Redesigning a minibinder against Serratia quinivorans lysozyme

Target lysozyme: MKYYLSPEGGEFIQQWEGCKLSSYLDTGDVWTVGYGHTEGVYPGMTISQEDATALLMEDVFPAESAVNQYVSVEINQHQVDALISFVFNVGVSAFKKSTLLKLLNQGDYLRAADELLRWCYDNGTKIQGLANRREAERALFLS

Starting binder, 64 residues: MSKELKEAKEIYHEAYERLSDLMEENKGNRKVRRVLARMRYMVMSDFSKFAKENGAKSFSEIIR

Modelled complex:
Amino acid sequence: MKYYLSPEGGEFIQQWEGCKLSSYLDTGDVWTVGYGHTEGVYPGMTISQEDATALLMEDVFPAESAVNQYVSVEINQHQVDALISFVFNVGVSAFKKSTLLKLLNQGDYLRAADELLRWCYDNGTKIQGLANRREAERALFLS
Amino acid sequence: MSKELKEAKEIYHEAYERLSDLMEENKGNRKVRRVLARMRYMVMSDFSKFAKENGAKSFSEIIR
């Protein structure tokens, strides 16, 4: 694979994802720990900060794979990190079908960056936290 | 960039790329995938530490 999340890209994602070092039930009643990690998590599980970071770097791998598989134009490391953050949050299926990906693959980097801003809704309601994250991802992409 | 940092960078890229390819080849085997992912993270973590000790301010400065 050509594109990988950088350590700085990992820190960027960490700013937007909550971290808990003791397991908890999320809103879907799924045992969760670290930065949203669920695989193999059990009640009373605890992890170190280093373990939480390692799990995040594991859990971004599907997003890394999607960027490598579906992006057909040259992108720099900031664009790689921004796209991986986006795909990690919205999912591979949404990314694959996005107007963002279509515009990016046409070489329209600026319009692709603007498409990030549209991804700020949950059940038809604008979520300010998502909007803030999309703005930061767009700024990273364009930096 | 020092000769040592340049050589370590090339080794890092080769190792990280190979571990990532092995993760894809083994995506259907959770236990193996988890071990490979941990190994890949250790490679990144150790190289980032080495680069910082050798004057790099960020990972981005050295991977270009």
């Amino acid at each position: 694979m050509k594109y990988y999340l950088s350590p700085e890209g990992g820190e960027f994602i960490q700013q937007w994802e909550g971290c808990k070092l003791s397991s908890y039930l999320d809103t879907g009643d799924v045992w969760t720990v670290g930065y949203g990690h669920t695989e193999g998590v059990y009640p009373g599980m605890t992890i170190s900060q280093e373990d939480a970071t390692a799990l995040l770097m594991e859990d971004v791998f599907p997003a890394e794979s999607a960027v490598n598989q579906y992006v057909s134009v040259e992108i720099n490391q900031h664009q790689v990190d921004a796209l991986i953050s986006f795909v990690f949050n919205v999912g591979v299926s949404a990314f694959k079908k996005s107007t963002l990906l279509k515009l990016l693959n046409q070489g329209d980097y600026l319009r692709a960056a603007d498409e990030l801003l549209r991804w700020c809704y949950d059940n038809g309601t604008k979520i300010q936290g998502l909007a803030n994250r999309r703005e930061a991802e767009r700024a990273l992409f364009l930096s | 960039m020092s000769k040592e940092l340049k050589e370590a960078k090339e080794i890092y890229h080769e190792a990280y790329e190979r571990l990532s390819d092995l993760m894809e080849e083994n995506k259907g085997n959770r236990k193996v995938r988890r071990v490979l992912a941990r190994m890949r993270y250790m490679v990144m973590s150790d190289f980032s530490k080495f680069a910082k000790e050798n004057g790099a301010k960020s990972f981005s400065e050295i991977i270009r």

The site on the target centred on a helix carrying acidic E50, D51, E58 and E64 alongside nonpolar A54, M57 and F61. It also took in the target's N-terminal stretch, M1 to E8, and a loop bearing E39. The binder met this surface with two helices and a C-terminal loop.

All structures and outcomes here were computed, and none was measured at the bench. Each variant changed the working design, meaning the best binder so far, and was compared with it.

1. E24→Y replaced a glutamate in the binder's first helix that hydrogen-bonded to target S65. In the model, the change appeared to leave the binder worse at binding. The tyrosine lay against target F61 without that bond, suggesting that a bulky ring suited this spot less than a flexible, polar side chain. The starting design was retained.

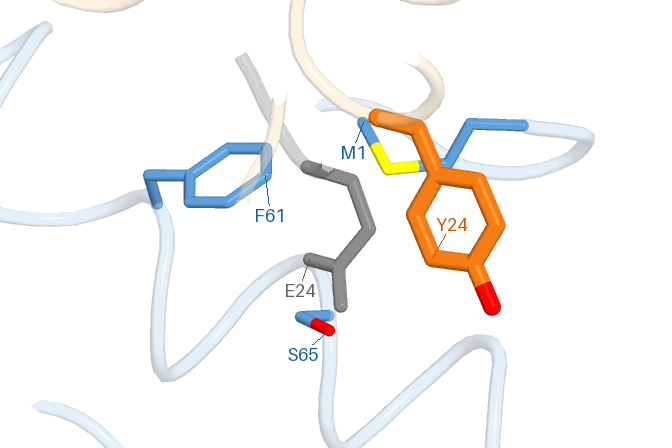
E24→Y, with the old side chain in gray, the new one in orange, and target M1, F61 and S65 in blue. Each close-up shows one of several predicted models, with close polar atoms joined by dashes; the discussion ignores those that don't recur across predictions.

2. Y41→Q removed a second-helix ring that rested on target E50, T53, A54 and M57. Against the working design, it was predicted to leave binding about the same. Glutamine kept only the M57 contact, while binder R40 settled against target F61, perhaps compensating. The change was not adopted.

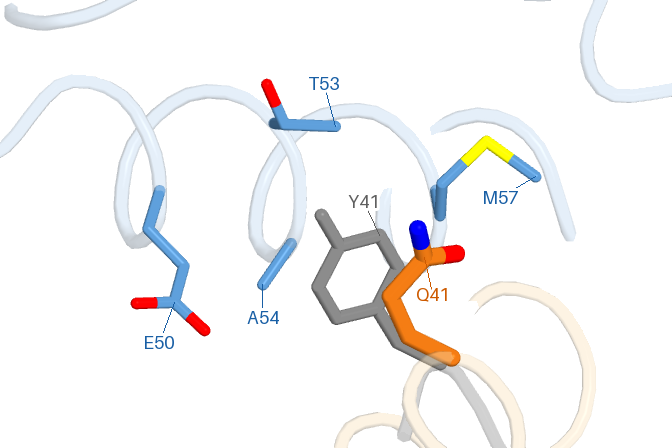
Y41→Q beside target E50, T53, A54 and M57.

3. E24→F and A37→E altered both helices, replacing the partner of target S65 and an alanine nestled against target E58. Predicted binding dropped sharply, and the pair was discarded. The binder could no longer be placed reliably on the target. A new carboxylate beside target E58 may have caused crowding and repulsion, although the phenylalanine could also have contributed.

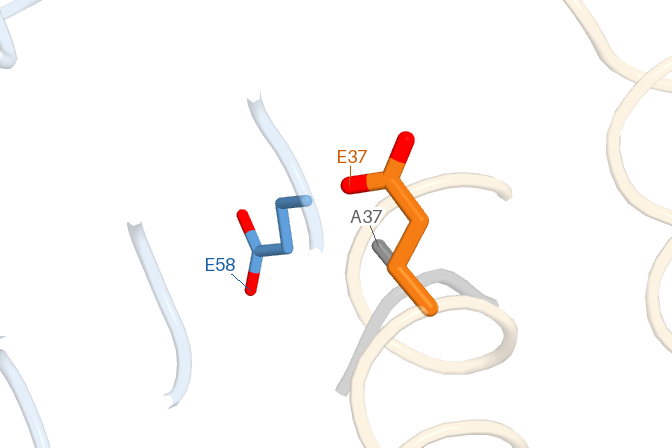
A37→E beside target E58.

4. E24→Y, again replacing the partner of target S65, came with R34→G, which removed a second-helix arginine salt-bridged to target E39 and E58. With both, the modelled binder seemed to bind less avidly, so neither was kept. The tyrosine only grazed target F61, and the glycine hardly reached target E58. Glycine cannot form salt bridges and tends to destabilize helices, but E24→Y had been unfavorable alone, leaving the glycine's share uncertain.

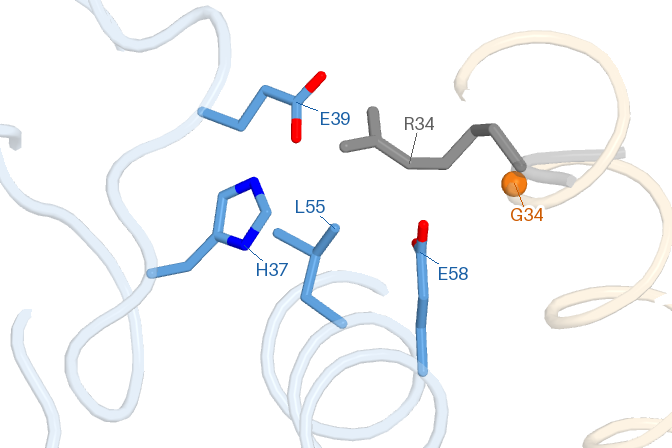
R34→G with target H37, E39, L55 and E58.

5. M44→Q exchanged a second-helix methionine that touched target P7 and M57. Versus the working design, this variant was predicted to be the stronger binder, and it took over that role. Glutamine stayed against target P7 and hydrogen-bonded to the backbone of target L5. Its amide probably helped by offering a polar partner at much the same reach as methionine. Elsewhere, binder R40 met target F61 and binder Y41 hydrogen-bonded to target E50, while binder D21 lost its bond to the backbone of target M1.

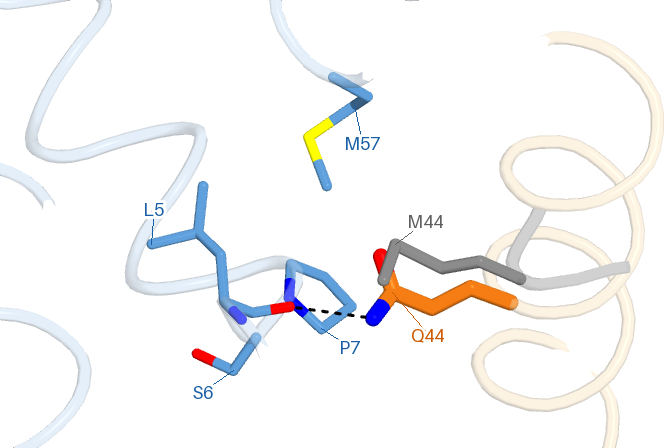
M44→Q among target L5, S6, P7 and M57.

6. R38→F replaced a second-helix arginine paired with target D51, and F59→L replaced a loop residue lying on target S6 and P7. Together they hurt predicted binding and were dropped. The new phenylalanine touched target A54 with no salt bridge. Leucine kept target P7 and a backbone hydrogen bond to target E8, but lost S6, and binder Y41 parted from target E50. Either the ring near acidic residues or the reduced loop packing could have been responsible.

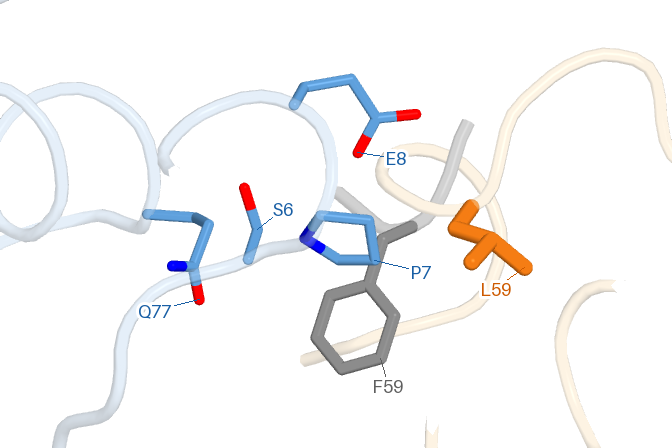
F59→L with target S6, P7, E8 and Q77.

7. E24→A shortened a side chain that by now leaned on target F61, while Q44→W replaced the amide bonded to the backbone of target L5. In the model, the pair appeared to make binding far worse, and it was set aside. Alanine touched target M1, and tryptophan lay across target P7, T53 and M57 without the backbone bond. The large ring may have shifted the binder, though its effect was not isolated.

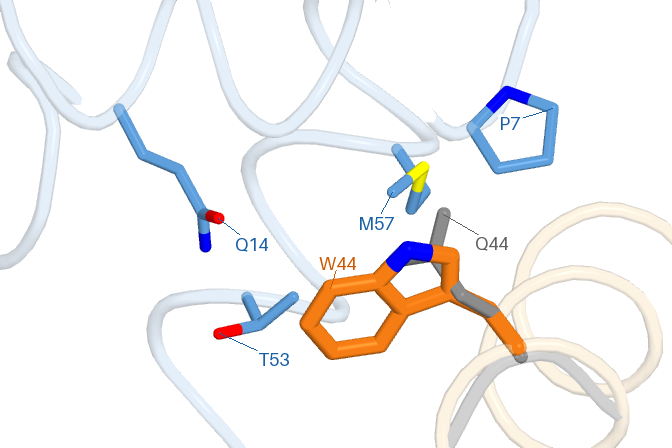
Q44→W near target P7, Q14, T53 and M57, with the old binder laid onto the new pose.

8. E17→D shortened a first-helix residue that brushed target M1 and Y4, and M42→R replaced a second-helix residue that scarcely met target E50. Against the working design, the pair was predicted to give a better binder, and both changes were carried forward. Aspartate pressed against target Y4 and hydrogen-bonded to it, while binder S20 gained contact with target F61. The shorter side chain plausibly positioned its carboxylate better. Arginine found no lasting partner, but an indirect contribution remained possible.

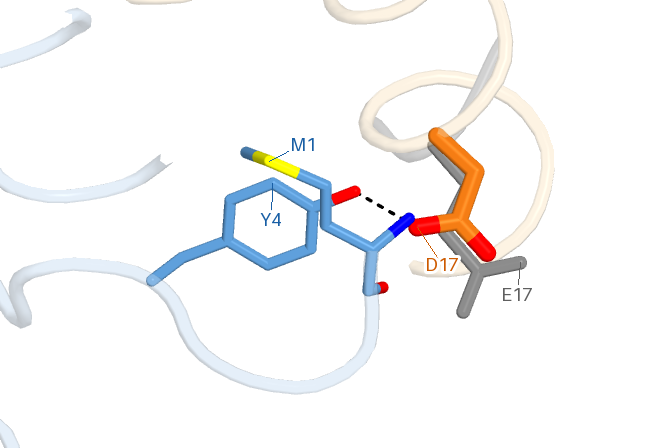
E17→D beside target M1 and Y4.

9. R40→F and Y41→M changed neighbors in the second helix. The arginine had bonded to the backbone of target M57 and paired with target E64; the tyrosine had covered target E50, T53, A54 and M57. Computed binding fell steeply, and the working design stood. Phenylalanine made no stable contact, methionine reached only target T53 and A54, and binder D17 lost target Y4. Since position 41 had tolerated glutamine, losing the arginine's polar links seemed the likelier cause.

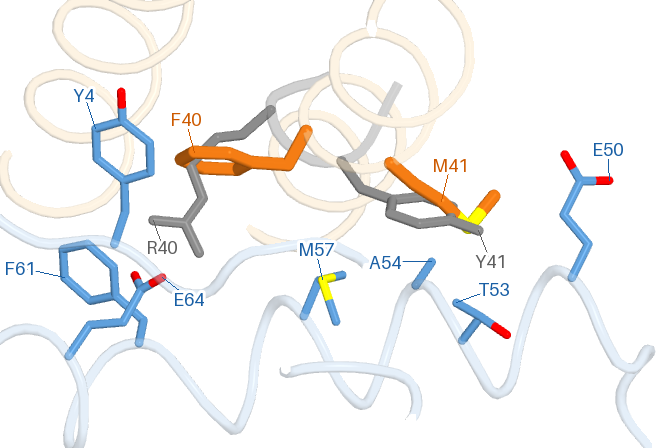
R40→F and Y41→M with target residues including T53, A54, M57 and E64.

10. A37→F enlarged the small second-helix residue sitting against target E58. With this change, the binder was expected to bind far less avidly, so alanine stayed. The ring touched target E58 and F61, but binder S20 and E24 both lost F61, and binder R34 lost a hydrogen bond to target H37. The added bulk probably displaced neighbors from a closely fitting patch.

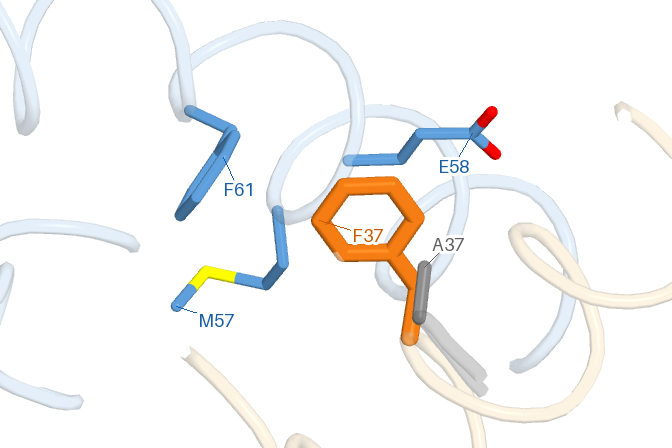
A37→F beside target M57, E58 and F61.

11. M23→I replaced a first-helix methionine resting on target F61. Versus the working design, the variant was predicted to be much the weaker binder and was rejected. Isoleucine still touched F61. Binder R34 no longer lay against target E58 and binder Y41 lost target E50, yet other contacts appeared, including a salt bridge from binder K52 to target E8. These exchanges did not readily explain so large a loss; perhaps the branched side chain fitted less well than flexible methionine.

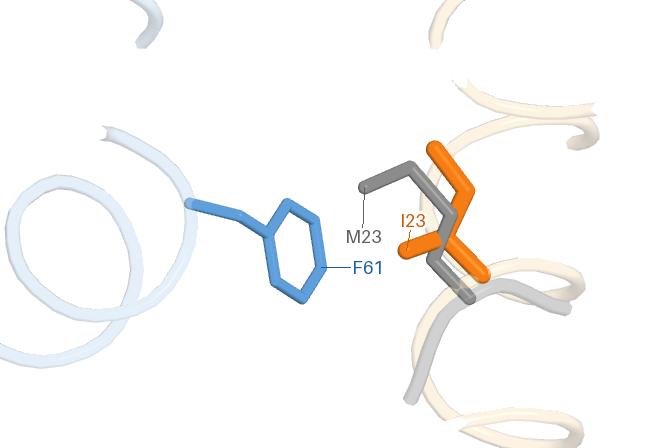
M23→I beside target F61.

12. R34→H and R38→K replaced two arginines, the first touching target H37, E39, L55 and E58, the second target D51 and A54. The changes were roughly neutral for predicted binding and were not retained. Histidine lay against target E58 and hydrogen-bonded to it, while lysine had no consistent partner. The salt bridges at these positions therefore seemed dispensable, at least with polar replacements.

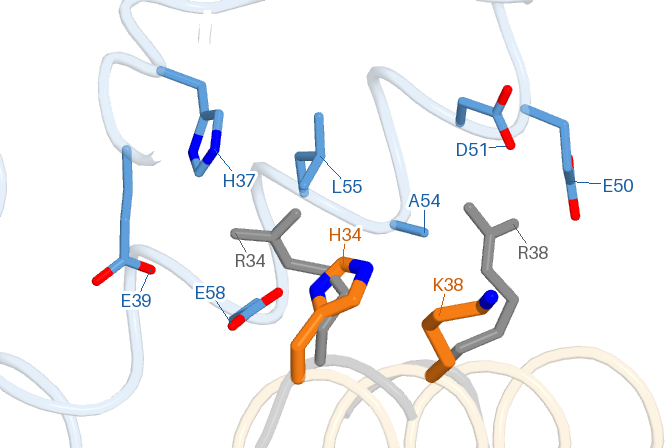
R34→H and R38→K with target residues including H37, E39, D51 and E58.

13. R34→M and R38→F put nonpolar residues in place of the same arginines, the partners of target E39, E58 and D51. In the model, binding appeared far worse, so the arginines remained. Methionine rested on target L55 and E58, and phenylalanine on target A54. Binder R33 lost its salt bridge to target E39, and binder R40 its bond to target M57. Set beside variant 12, this suggested that the acidic surface favored polar neighbors even without salt bridges.

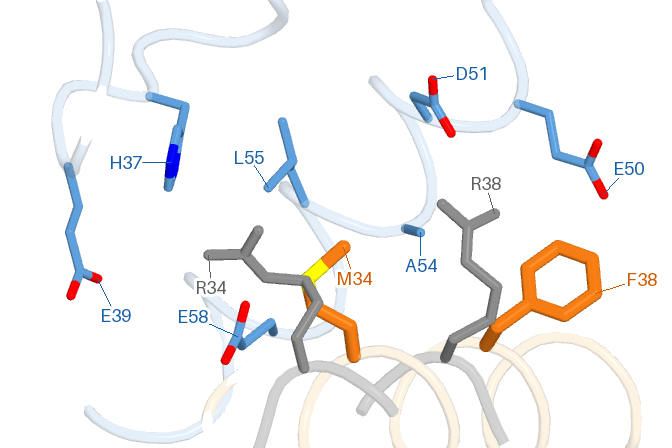
R34→M and R38→F with target residues including D51, A54, L55 and E58.

14. R40→Q and Q44→V replaced the side chains that bonded to the target backbone at M57 and L5, the arginine also pairing with target E64. Against the working design, they were predicted to leave a far poorer binder and were discarded. No trustworthy bound arrangement emerged. Valine's side chain cannot hydrogen-bond, and glutamine lacks arginine's charge and reach, so two anchors may have failed together.

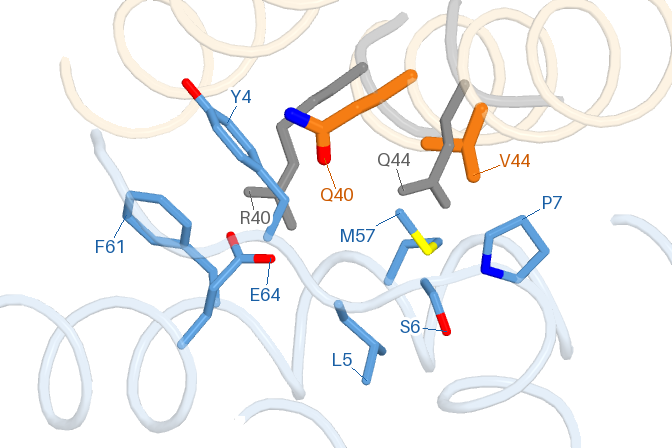
R40→Q and Q44→V with target residues including L5, P7, M57 and E64.

15. A56→V and S58→E altered the binder's loop, where alanine had no regular target contact and serine just skimmed target E8. Predicted binding rose, and this variant became the working design. The binder's new E58 hydrogen-bonded to target H78, and binder I63 regained contact with target Q77, although binder Y41 lost target E50. Glutamate's longer reach may have secured the loop. Valine made no steady contact but could have influenced the loop's shape.

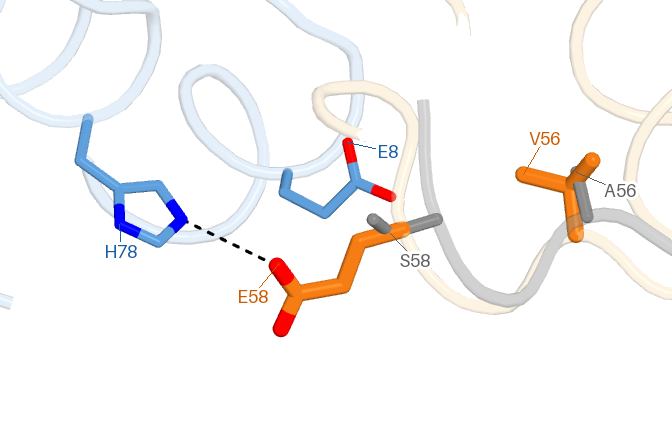
A56→V and S58→E with target E8 and H78.

16. A37→F, at the alanine facing target E58, was combined with S60→A, at a loop serine touching target Q77. With both, the modelled binder seemed to bind far less avidly, and neither was adopted. The new alanine kept the Q77 contact. The ring again met target E58 and F61, while binder E24, R34 and R40 lost their links to target F61, H37 and M57, respectively. As in variant 10, crowding at position 37 was probably enough to explain the result.

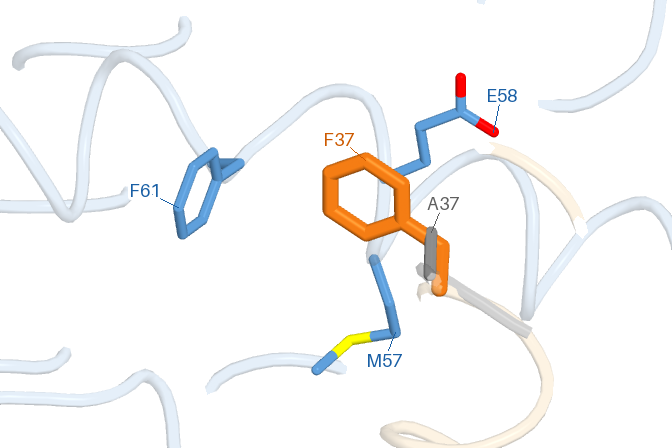
A37→F with target M57, E58 and F61.

17. D17→E lengthened the aspartate bonded to target Y4, and R38→I replaced the arginine paired with target D51. Versus the working design, this variant was predicted to be the weaker binder and was not kept. Glutamate only brushed target M1 and Y4, isoleucine held no lasting contact, and binder I63 left target Q77. The result fitted a preference for aspartate at 17 or a polar residue at 38, without separating the two.

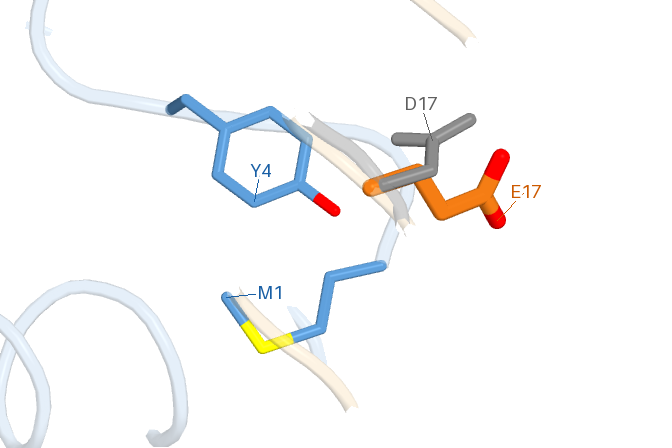
D17→E beside target M1 and Y4.

The best design overall was variant 15, carrying E17→D, M42→R, M44→Q, A56→V and S58→E. It was predicted to bind far better than the starting binder, and its interface was modelled with confidence.

Final binder: MSKELKEAKEIYHEAYDRLSDLMEENKGNRKVRRVLARMRYRVQSDFSKFAKENGVKEFSEIIR

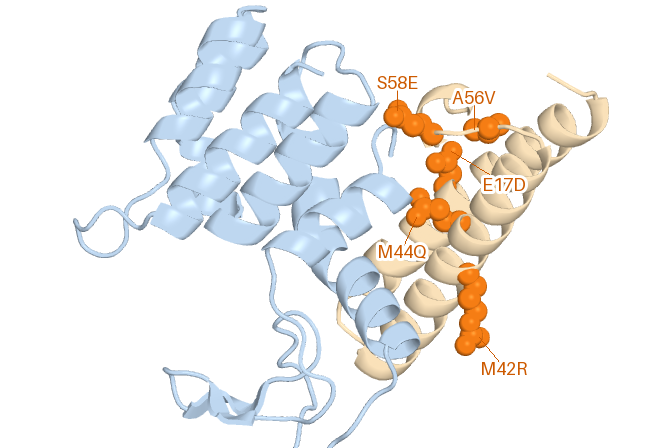
The final complex, with the target in pale blue, the binder in pale orange, and side chains that differ from the start as orange spheres.

Against this target, the predictions favored a second helix that hydrogen-bonded to the target backbone: glutamine at 44 for target L5 and, less directly tested, arginine at 40 for target M57, with a salt bridge to target E64. They favored a small alanine at 37 and polar side chains at 34 and 38, facing the acidic surface, while position 41 accepted tyrosine or glutamine. On the first helix, they preferred flexible methionine at 23 and glutamate at 24 around target F61. Paired changes also pointed to aspartate at 17 for target Y4, glutamate at 58 for target H78 and, tentatively, phenylalanine at 59 over target S6 and P7.

The predictions argued against bulk at binder position 37, isoleucine at 23, aromatic rings at 24, nonpolar residues at both 34 and 38, and giving up the bonds to the target backbone from 40 and 44.